Designing a nanobody against a pyridoxamine 5'-phosphate oxidase domain protein

The target is a protein containing a pyridoxamine 5'-phosphate oxidase N-terminal domain.

Target sequence: MKDHVHKSGEKRHWRILNELPQDVLEAWCKPEKAINPVAIVATVDSDGYPRTAPFGSFRVVTPRLLRLISFRHHDTYKNLSRDGRVMVALVSPPDIAVSIRGHARIVREKMHTDERYAVVDIDVEEVKNDMVRTVAIESAITISAWEEFREWFNASLSEVEEM

Starting nanobody: QVQLQESGGGLVQAGGSLRLSCAVSGIEVGDAANYWYRQAPGKQRELVAIILSVGIAIYADSAKGRFTISRDNTKNTVYLQMDNLKPEDTAVYYCNAGGDNDGYWGQGTQVTVSS

Folding the sequences together gives this model.
Amino acid sequence: MKDHVHKSGEKRHWRILNELPQDVLEAWCKPEKAINPVAIVATVDSDGYPRTAPFGSFRVVTPRLLRLISFRHHDTYKNLSRDGRVMVALVSPPDIAVSIRGHARIVREKMHTDERYAVVDIDVEEVKNDMVRTVAIESAITISAWEEFREWFNASLSEVEEM
Amino acid sequence: QVQLQESGGGLVQAGGSLRLSCAVSGIEVGDAANYWYRQAPGKQRELVAIILSVGIAIYADSAKGRFTISRDNTKNTVYLQMDNLKPEDTAVYYCNAGGDNDGYWGQGTQVTVSS
């Protein structure tokens, strides 16, 4: 297949980077208190099998540092407490599909807002471009909070954004 | 052709301030993420600050609370206001549009902070 020179700069040509590139930052550095789009985080179960979970709390702190809120009684938290290896999938329109290899650290075991939840940082080690050329991404994963949880989301997200 | 030109560097005493400017031509500053990096002798280049096209700013830990990145679209210029400067801030400062490996680079401006 021919190597194609960029027209208008629409196509990404990088394959592997050690930090989040510009187009990922623009899409995933979310407004304050935003829960969308939702990231998928993979962790390692005790038997070595991969496990995934969605995170609307996902935040980009810097191009090499990510942050999220984890419920302390879920498998993802238990996995991260045992084995910090993670992969993060970010998928959003029109052409972002990346996997981020990183190492997780629990930086606050019990949140001030709600002690059932912890704050996890992920040190970015590798960002791989997984976007294929044959399709466009139509939408990201989006969620809406039930009304009775809006204040909880606002408070918990404020705690991590102020850190 | 895209060109970036830094200015505003110089010698300053510890605790002082400098404002760096990055004049951009060939693209609109508001259409890309704009970065400031720095590199001290014998050290790897490190991120200082980013301003995204949507206006969100990101800072390295060393810059938080002391440095402010901003953009003036009418002058097509990106700024880095550096306050409470420390000798550790001594470096060549580079502006960049579009990111480390794929973006456009300026030539750099020297900032020297004496104690």

The site spans a target helix bearing Gln22, Leu25 and Glu26, nearby Cys29, Thr62 and Pro63, and the N-terminal loop. Numbering is sequential along each chain. Substituted residues belong to the binder, and their contact partners to the target. All structures and binding changes here are computed, not observed. Each round is compared with the current lead, initially the starting nanobody.

Round 1. Ile58 rests against Cys29 and Thr62, Gly98 grazes Gln22, and Asn101 meets Leu17. Which way does affinity move with Ile58 to Leu, Gly98 to Gln and Asn101 to Gly?

Prediction: Downward. The binder shifts, losing the Thr62 and Leu17 contacts and binder Ala33's backbone hydrogen bond to Gln22. Together these losses may explain the decline.

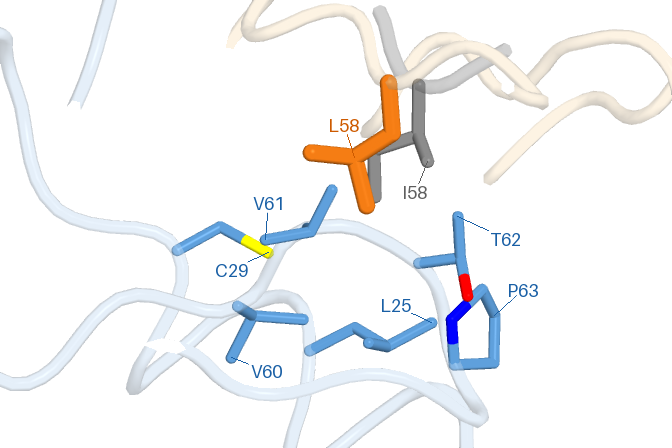
Ile58 to Leu near target Cys29 and Thr62, with the old side chain gray, the new orange and target residues blue. These views use one predicted model apiece and draw its polar contacts as dashes; the description keeps to bonds found in a majority of the models.

Round 2. Ala33 hydrogen-bonds to Gln22, Ser53 does so to Glu26, and Asp100 lies near like-charged Glu19. Are Ala33 to Asn, Ser53 to Ala and Asp100 to His tolerated?

Prediction: No, much affinity is lost. No reliable pose emerges. Removing serine's hydroxyl, a partner for Glu26, may contribute.

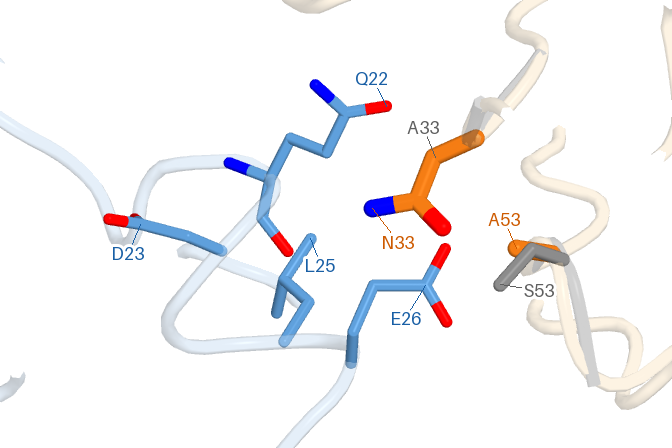
Ala33 to Asn and Ser53 to Ala, overlaid on the earlier pose near target Gln22 and Glu26.

Round 3. Val54 brushes Glu26, Ile56 leans on Cys29, and Gly99 has no steady partner. What would you anticipate from Val54 to Thr, Ile56 to Leu and Gly99 to Leu?

Prediction: A decline. Leu56 keeps Cys29 and Leu99 skims Gln22, but the binder moves and its Asn101 leaves Leu17, a possible cost.

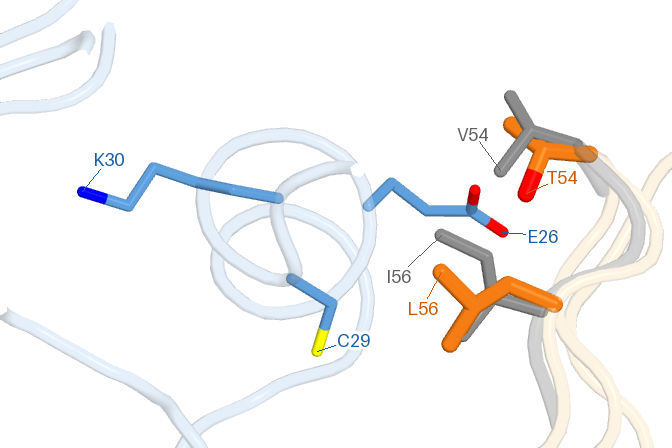
Ile56 to Leu and Val54 to Thr near target Glu26 and Cys29.

Round 4. Leu52 nestles against Leu25, Glu26 and Cys29, Ile56 meets Cys29, and Gly98 grazes Gln22. Where does affinity go with Leu52 to Phe, Ile56 to Lys and Gly98 to Asn?

Prediction: Sharply downward. The binder's placement becomes uncertain. Added bulk and charge may disrupt the nonpolar packing around Cys29.

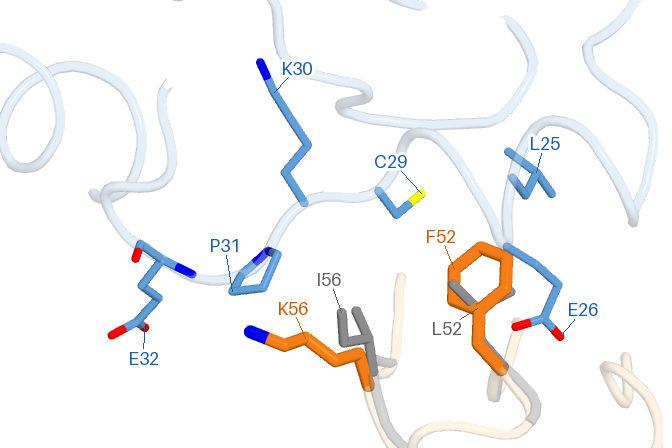
Leu52 to Phe and Ile56 to Lys, overlaid on the earlier pose near target Leu25 and Cys29.

Round 5. Glu28 has no steady partner, while Leu52 sits against the helix and Gly98 near Gln22. Does affinity withstand Glu28 to Thr, Leu52 to Phe and Gly98 to Arg?

Prediction: No, it falls steeply. Again no dependable pose forms, casting suspicion on the shared phenylalanine.

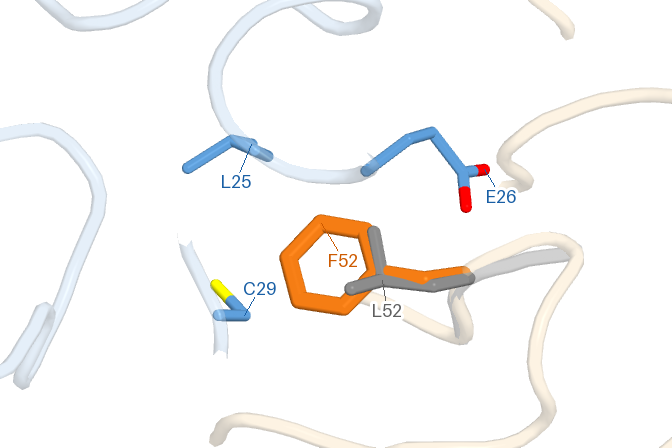
Leu52 to Phe, overlaid on the earlier pose near target Leu25, Glu26 and Cys29.

Round 6. Ala33 contacts Gln22, Ile50 lies against Pro63, and Ser53 bonds to Glu26. What would you expect from Ala33 to Val, Ile50 to Phe and Ser53 to Asn?

Prediction: A large decline. The complex is poorly defined. All three side chains grow, perhaps crowding a close fit.

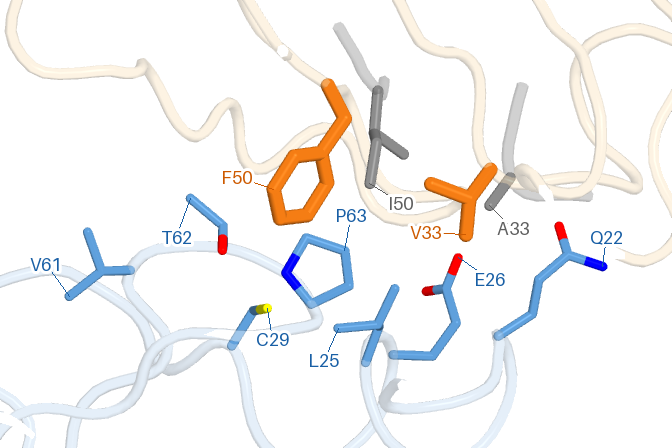
Ile50 to Phe and Ala33 to Val near target Gln22 and Pro63.

Round 7. Ile50 meets Pro63, while Leu52 and Ser53 hold the helix. Which way does affinity move with Ile50 to Met, Leu52 to Phe and Ser53 to Ile?

Prediction: Far downward, with no trustworthy pose. Ile53 lacks a hydroxyl for Glu26, and Phe52 may be too bulky, though it is never tested alone.

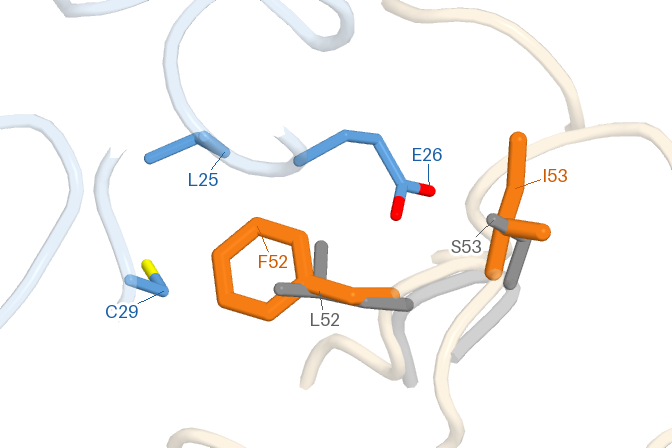
Leu52 to Phe and Ser53 to Ile, overlaid on the earlier pose near target Leu25 and Glu26.

Round 8. Tyr35 lightly touches Gln22 and Leu25, and Val54 brushes Glu26. Are Tyr35 to Ile and Val54 to His tolerated?

Prediction: No, affinity drops heavily. The pose is unresolved, and such faint original contacts do not explain why.

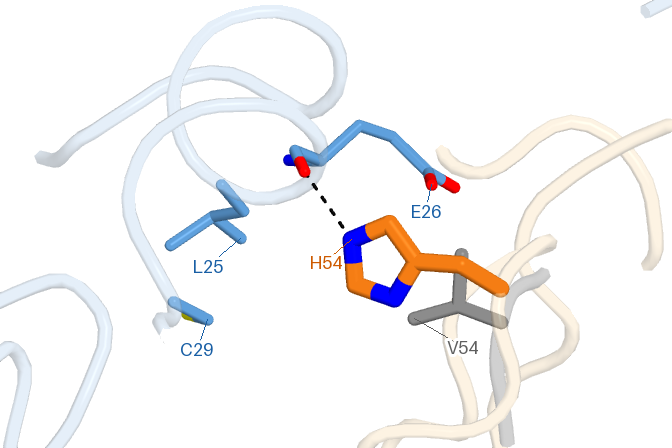
Val54 to His near target Glu26 and Cys29.

Round 9. Ala32 skims Gln22 and Glu26, Ile56 and Ile58 flank Cys29, and Ile58 also reaches Thr62. What follows from Ala32 to Tyr, Ile56 to Glu and Ile58 to Leu?

Prediction: A large decline, with no settled pose. A carboxylate may suit the Cys29 patch poorly, and tyrosine may crowd the helix.

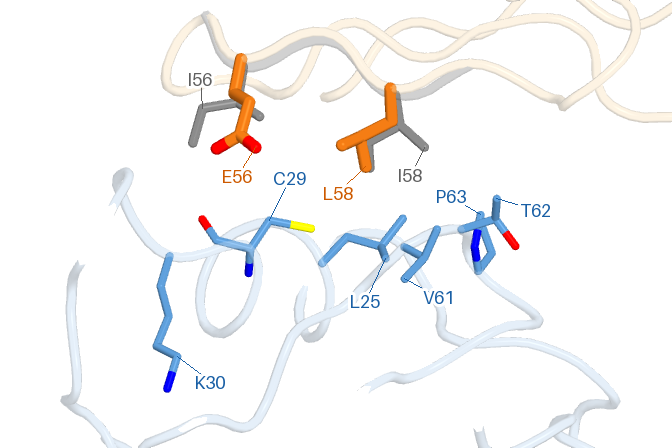
Ile58 to Leu and Ile56 to Glu, overlaid on the earlier pose near target Cys29 and Thr62.

Round 10. Ala32 and Tyr35 graze the helix, and Asp102 brushes Trp14. Where does affinity go with Ala32 to Lys, Tyr35 to Gly and Asp102 to Glu?

Prediction: Steeply downward, without a reliable pose. Both replacements of Tyr35 accompany large losses, so its ring may support the binding surface.

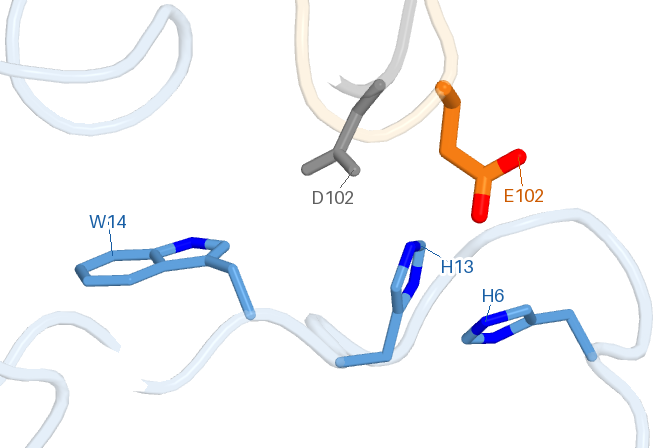
Asp102 to Glu, overlaid on the earlier pose near target His13 and Trp14.

Round 11. Ser53 bonds to Glu26, Val54 grazes it, and Asp100 sits near Glu19. Are Ser53 to Thr, Val54 to Lys and Asp100 to Asn tolerated?

Prediction: Yes, and affinity improves. Thr53 keeps the hydrogen bonding and adds packing against Glu26. Lys54 bonds to the backbone of Glu26 and Cys29, and neutral Asn100 removes the like-charge pairing with Glu19. Any of these could help, and all three enter the current lead.

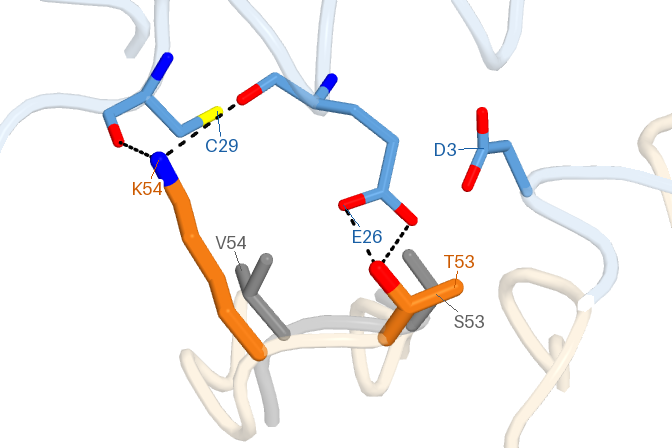
Ser53 to Thr and Val54 to Lys near target Glu26 and Cys29.

Round 12. Ile56 rests on Cys29, Tyr59 skims Thr62, and Tyr104 lies against Val5. What would you anticipate from Ile56 to Pro, Tyr59 to Arg and Tyr104 to Glu?

Prediction: A large decline. Pro56 and Glu104 make no steady contact, the binder shifts, and its Lys54 loses its hydrogen bonds. Proline may distort CDR2.

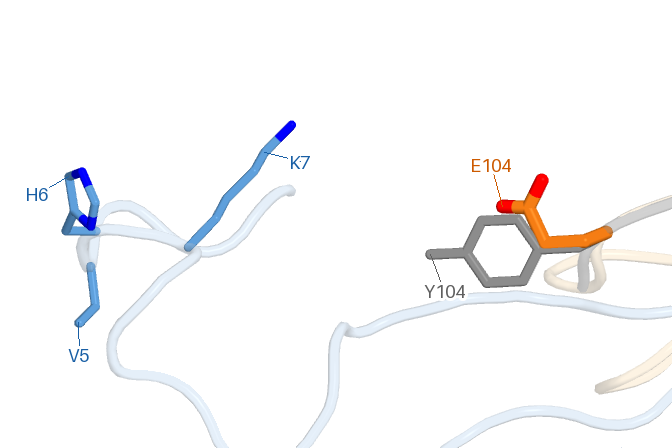
Tyr104 to Glu near target Val5 and His6.

Round 13. Ala33 bonds to Gln22, Asn101 meets Leu17, and Tyr104 meets Val5. Which way does affinity move with Ala33 to Pro, Asn101 to Val and Tyr104 to Phe?

Prediction: Sharply downward, leaving the pose uncertain. Proline has no backbone NH to donate, which may break the link to Gln22.

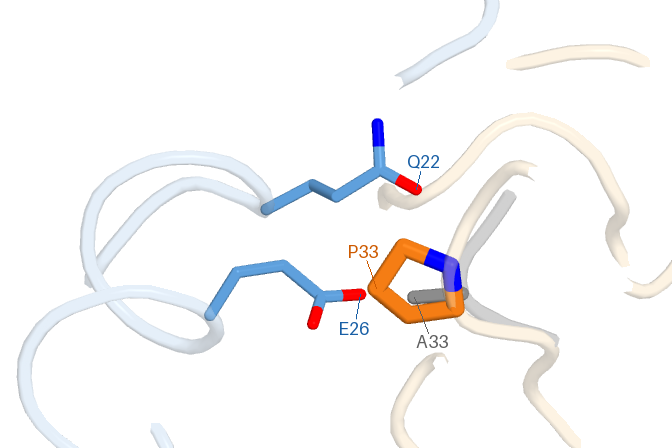
Ala33 to Pro, overlaid on the earlier pose near target Gln22 and Glu26.

Round 14. Ala33 sits against Gln22, Asn100 brushes Glu19, and Asp102 now forms a salt bridge with Arg15. Does affinity withstand Ala33 to Gly, Asn100 to His and Asp102 to Glu?

Prediction: No, it falls. Gly33 keeps the backbone bond but not the packing, Glu102 loses the salt bridge, and the shifted binder's Lys54 releases Cys29. These losses plausibly add up.

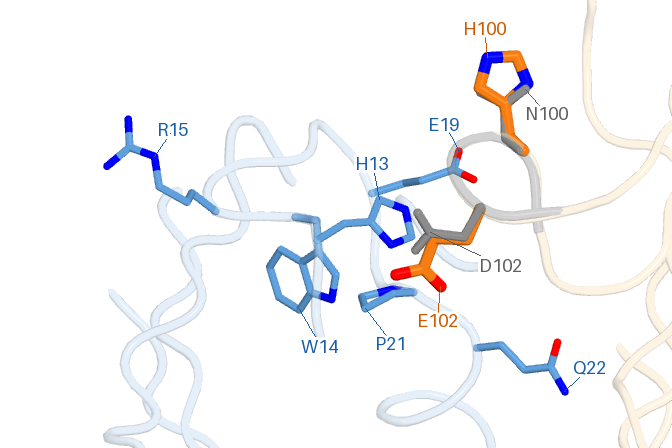
Asp102 to Glu and Asn100 to His near target Arg15 and Glu19.

Round 15. Ile58 contacts Cys29 and Thr62, Gly98 grazes Val5 and Gln22, and Gly99 has no steady partner. What would you expect from Ile58 to Leu, Gly98 to Gln and Gly99 to Lys?

Prediction: An improvement, and all three are kept. Gln98 settles against Gln22, which Lys99 skims. Yet the binder shifts, losing Thr62, the Arg15 salt bridge, and the bonds from its Ala33 to Gln22 and Lys54 to Cys29, so contacts explain the gain poorly. Leu58 and Gln98 also appear in round 1, suggesting that their accompanying residues matter.

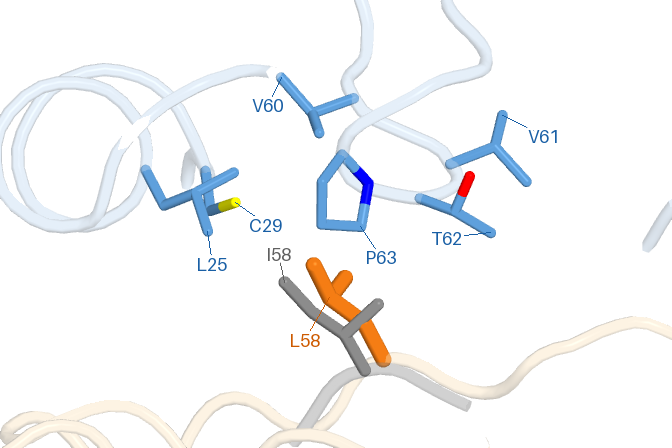
Ile58 to Leu near target Cys29 and Thr62.

Round 16. Neither Asp31 nor Gly103 steadily touches the target. Where does affinity go with Asp31 to Ser and Gly103 to Lys?

Prediction: Upward, and both are kept. Neither gains a partner, but binder Lys54 regains Cys29, and binder Asn100 bonds to Gly9's backbone and rests against Lys11. The effect seems indirect, perhaps through loop shape or charge.

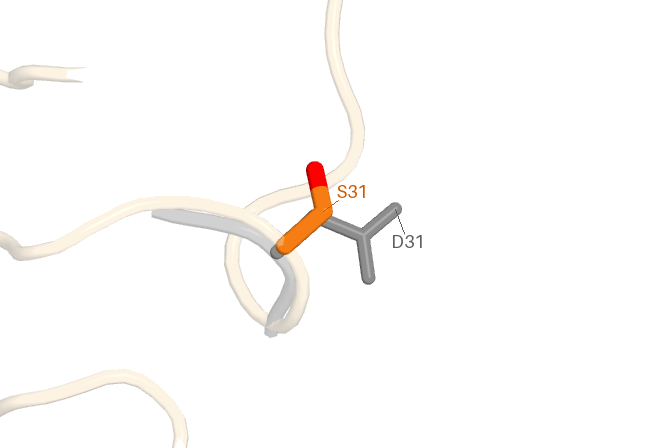
Asp31 to Ser, with no target residue close enough to draw.

The best design combines rounds 11, 15 and 16. It has a confidently modelled interface and is predicted to bind far better than the start.

Final sequence: QVQLQESGGGLVQAGGSLRLSCAVSGIEVGSAANYWYRQAPGKQRELVAIILTKGIALYADSAKGRFTISRDNTKNTVYLQMDNLKPEDTAVYYCNAQKNNDKYWGQGTQVTVSS

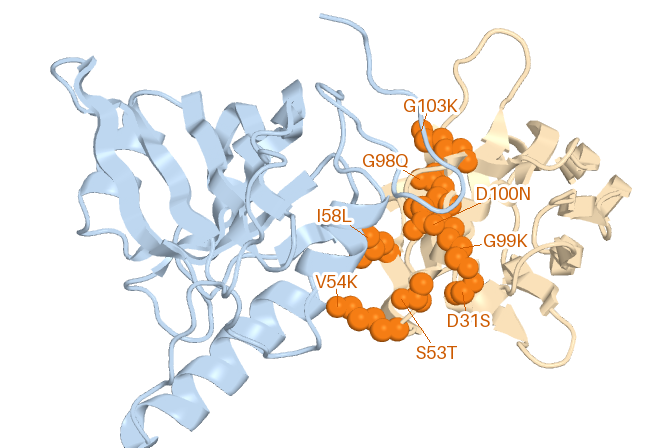
The final complex, with the target pale blue, the binder pale orange and substituted side chains as orange spheres.

The predictions favor aliphatic side chains at binder positions 47 and 50 against target Pro63, and at 52, 56 and 58 around Cys29. They favor a small hydroxyl-bearing residue at 53 for Glu26, and lysine at 54 to reach the target backbone. In the final model, binder Lys64 also bonds to Met163's backbone.

In CDR3, polar side chains are favored. Gln98 meets target Gln22, Asn100 and Asn101 hydrogen-bond to the N-terminal loop, Asn101 also engages Asp23, and Asp102 pairs with Arg12.

Since substitutions are always tested in groups, the cautions are tentative: avoid phenylalanine at 52, charge or proline at 56, an acid at 100, and replacing binder Ala32, Ala33 or Tyr35.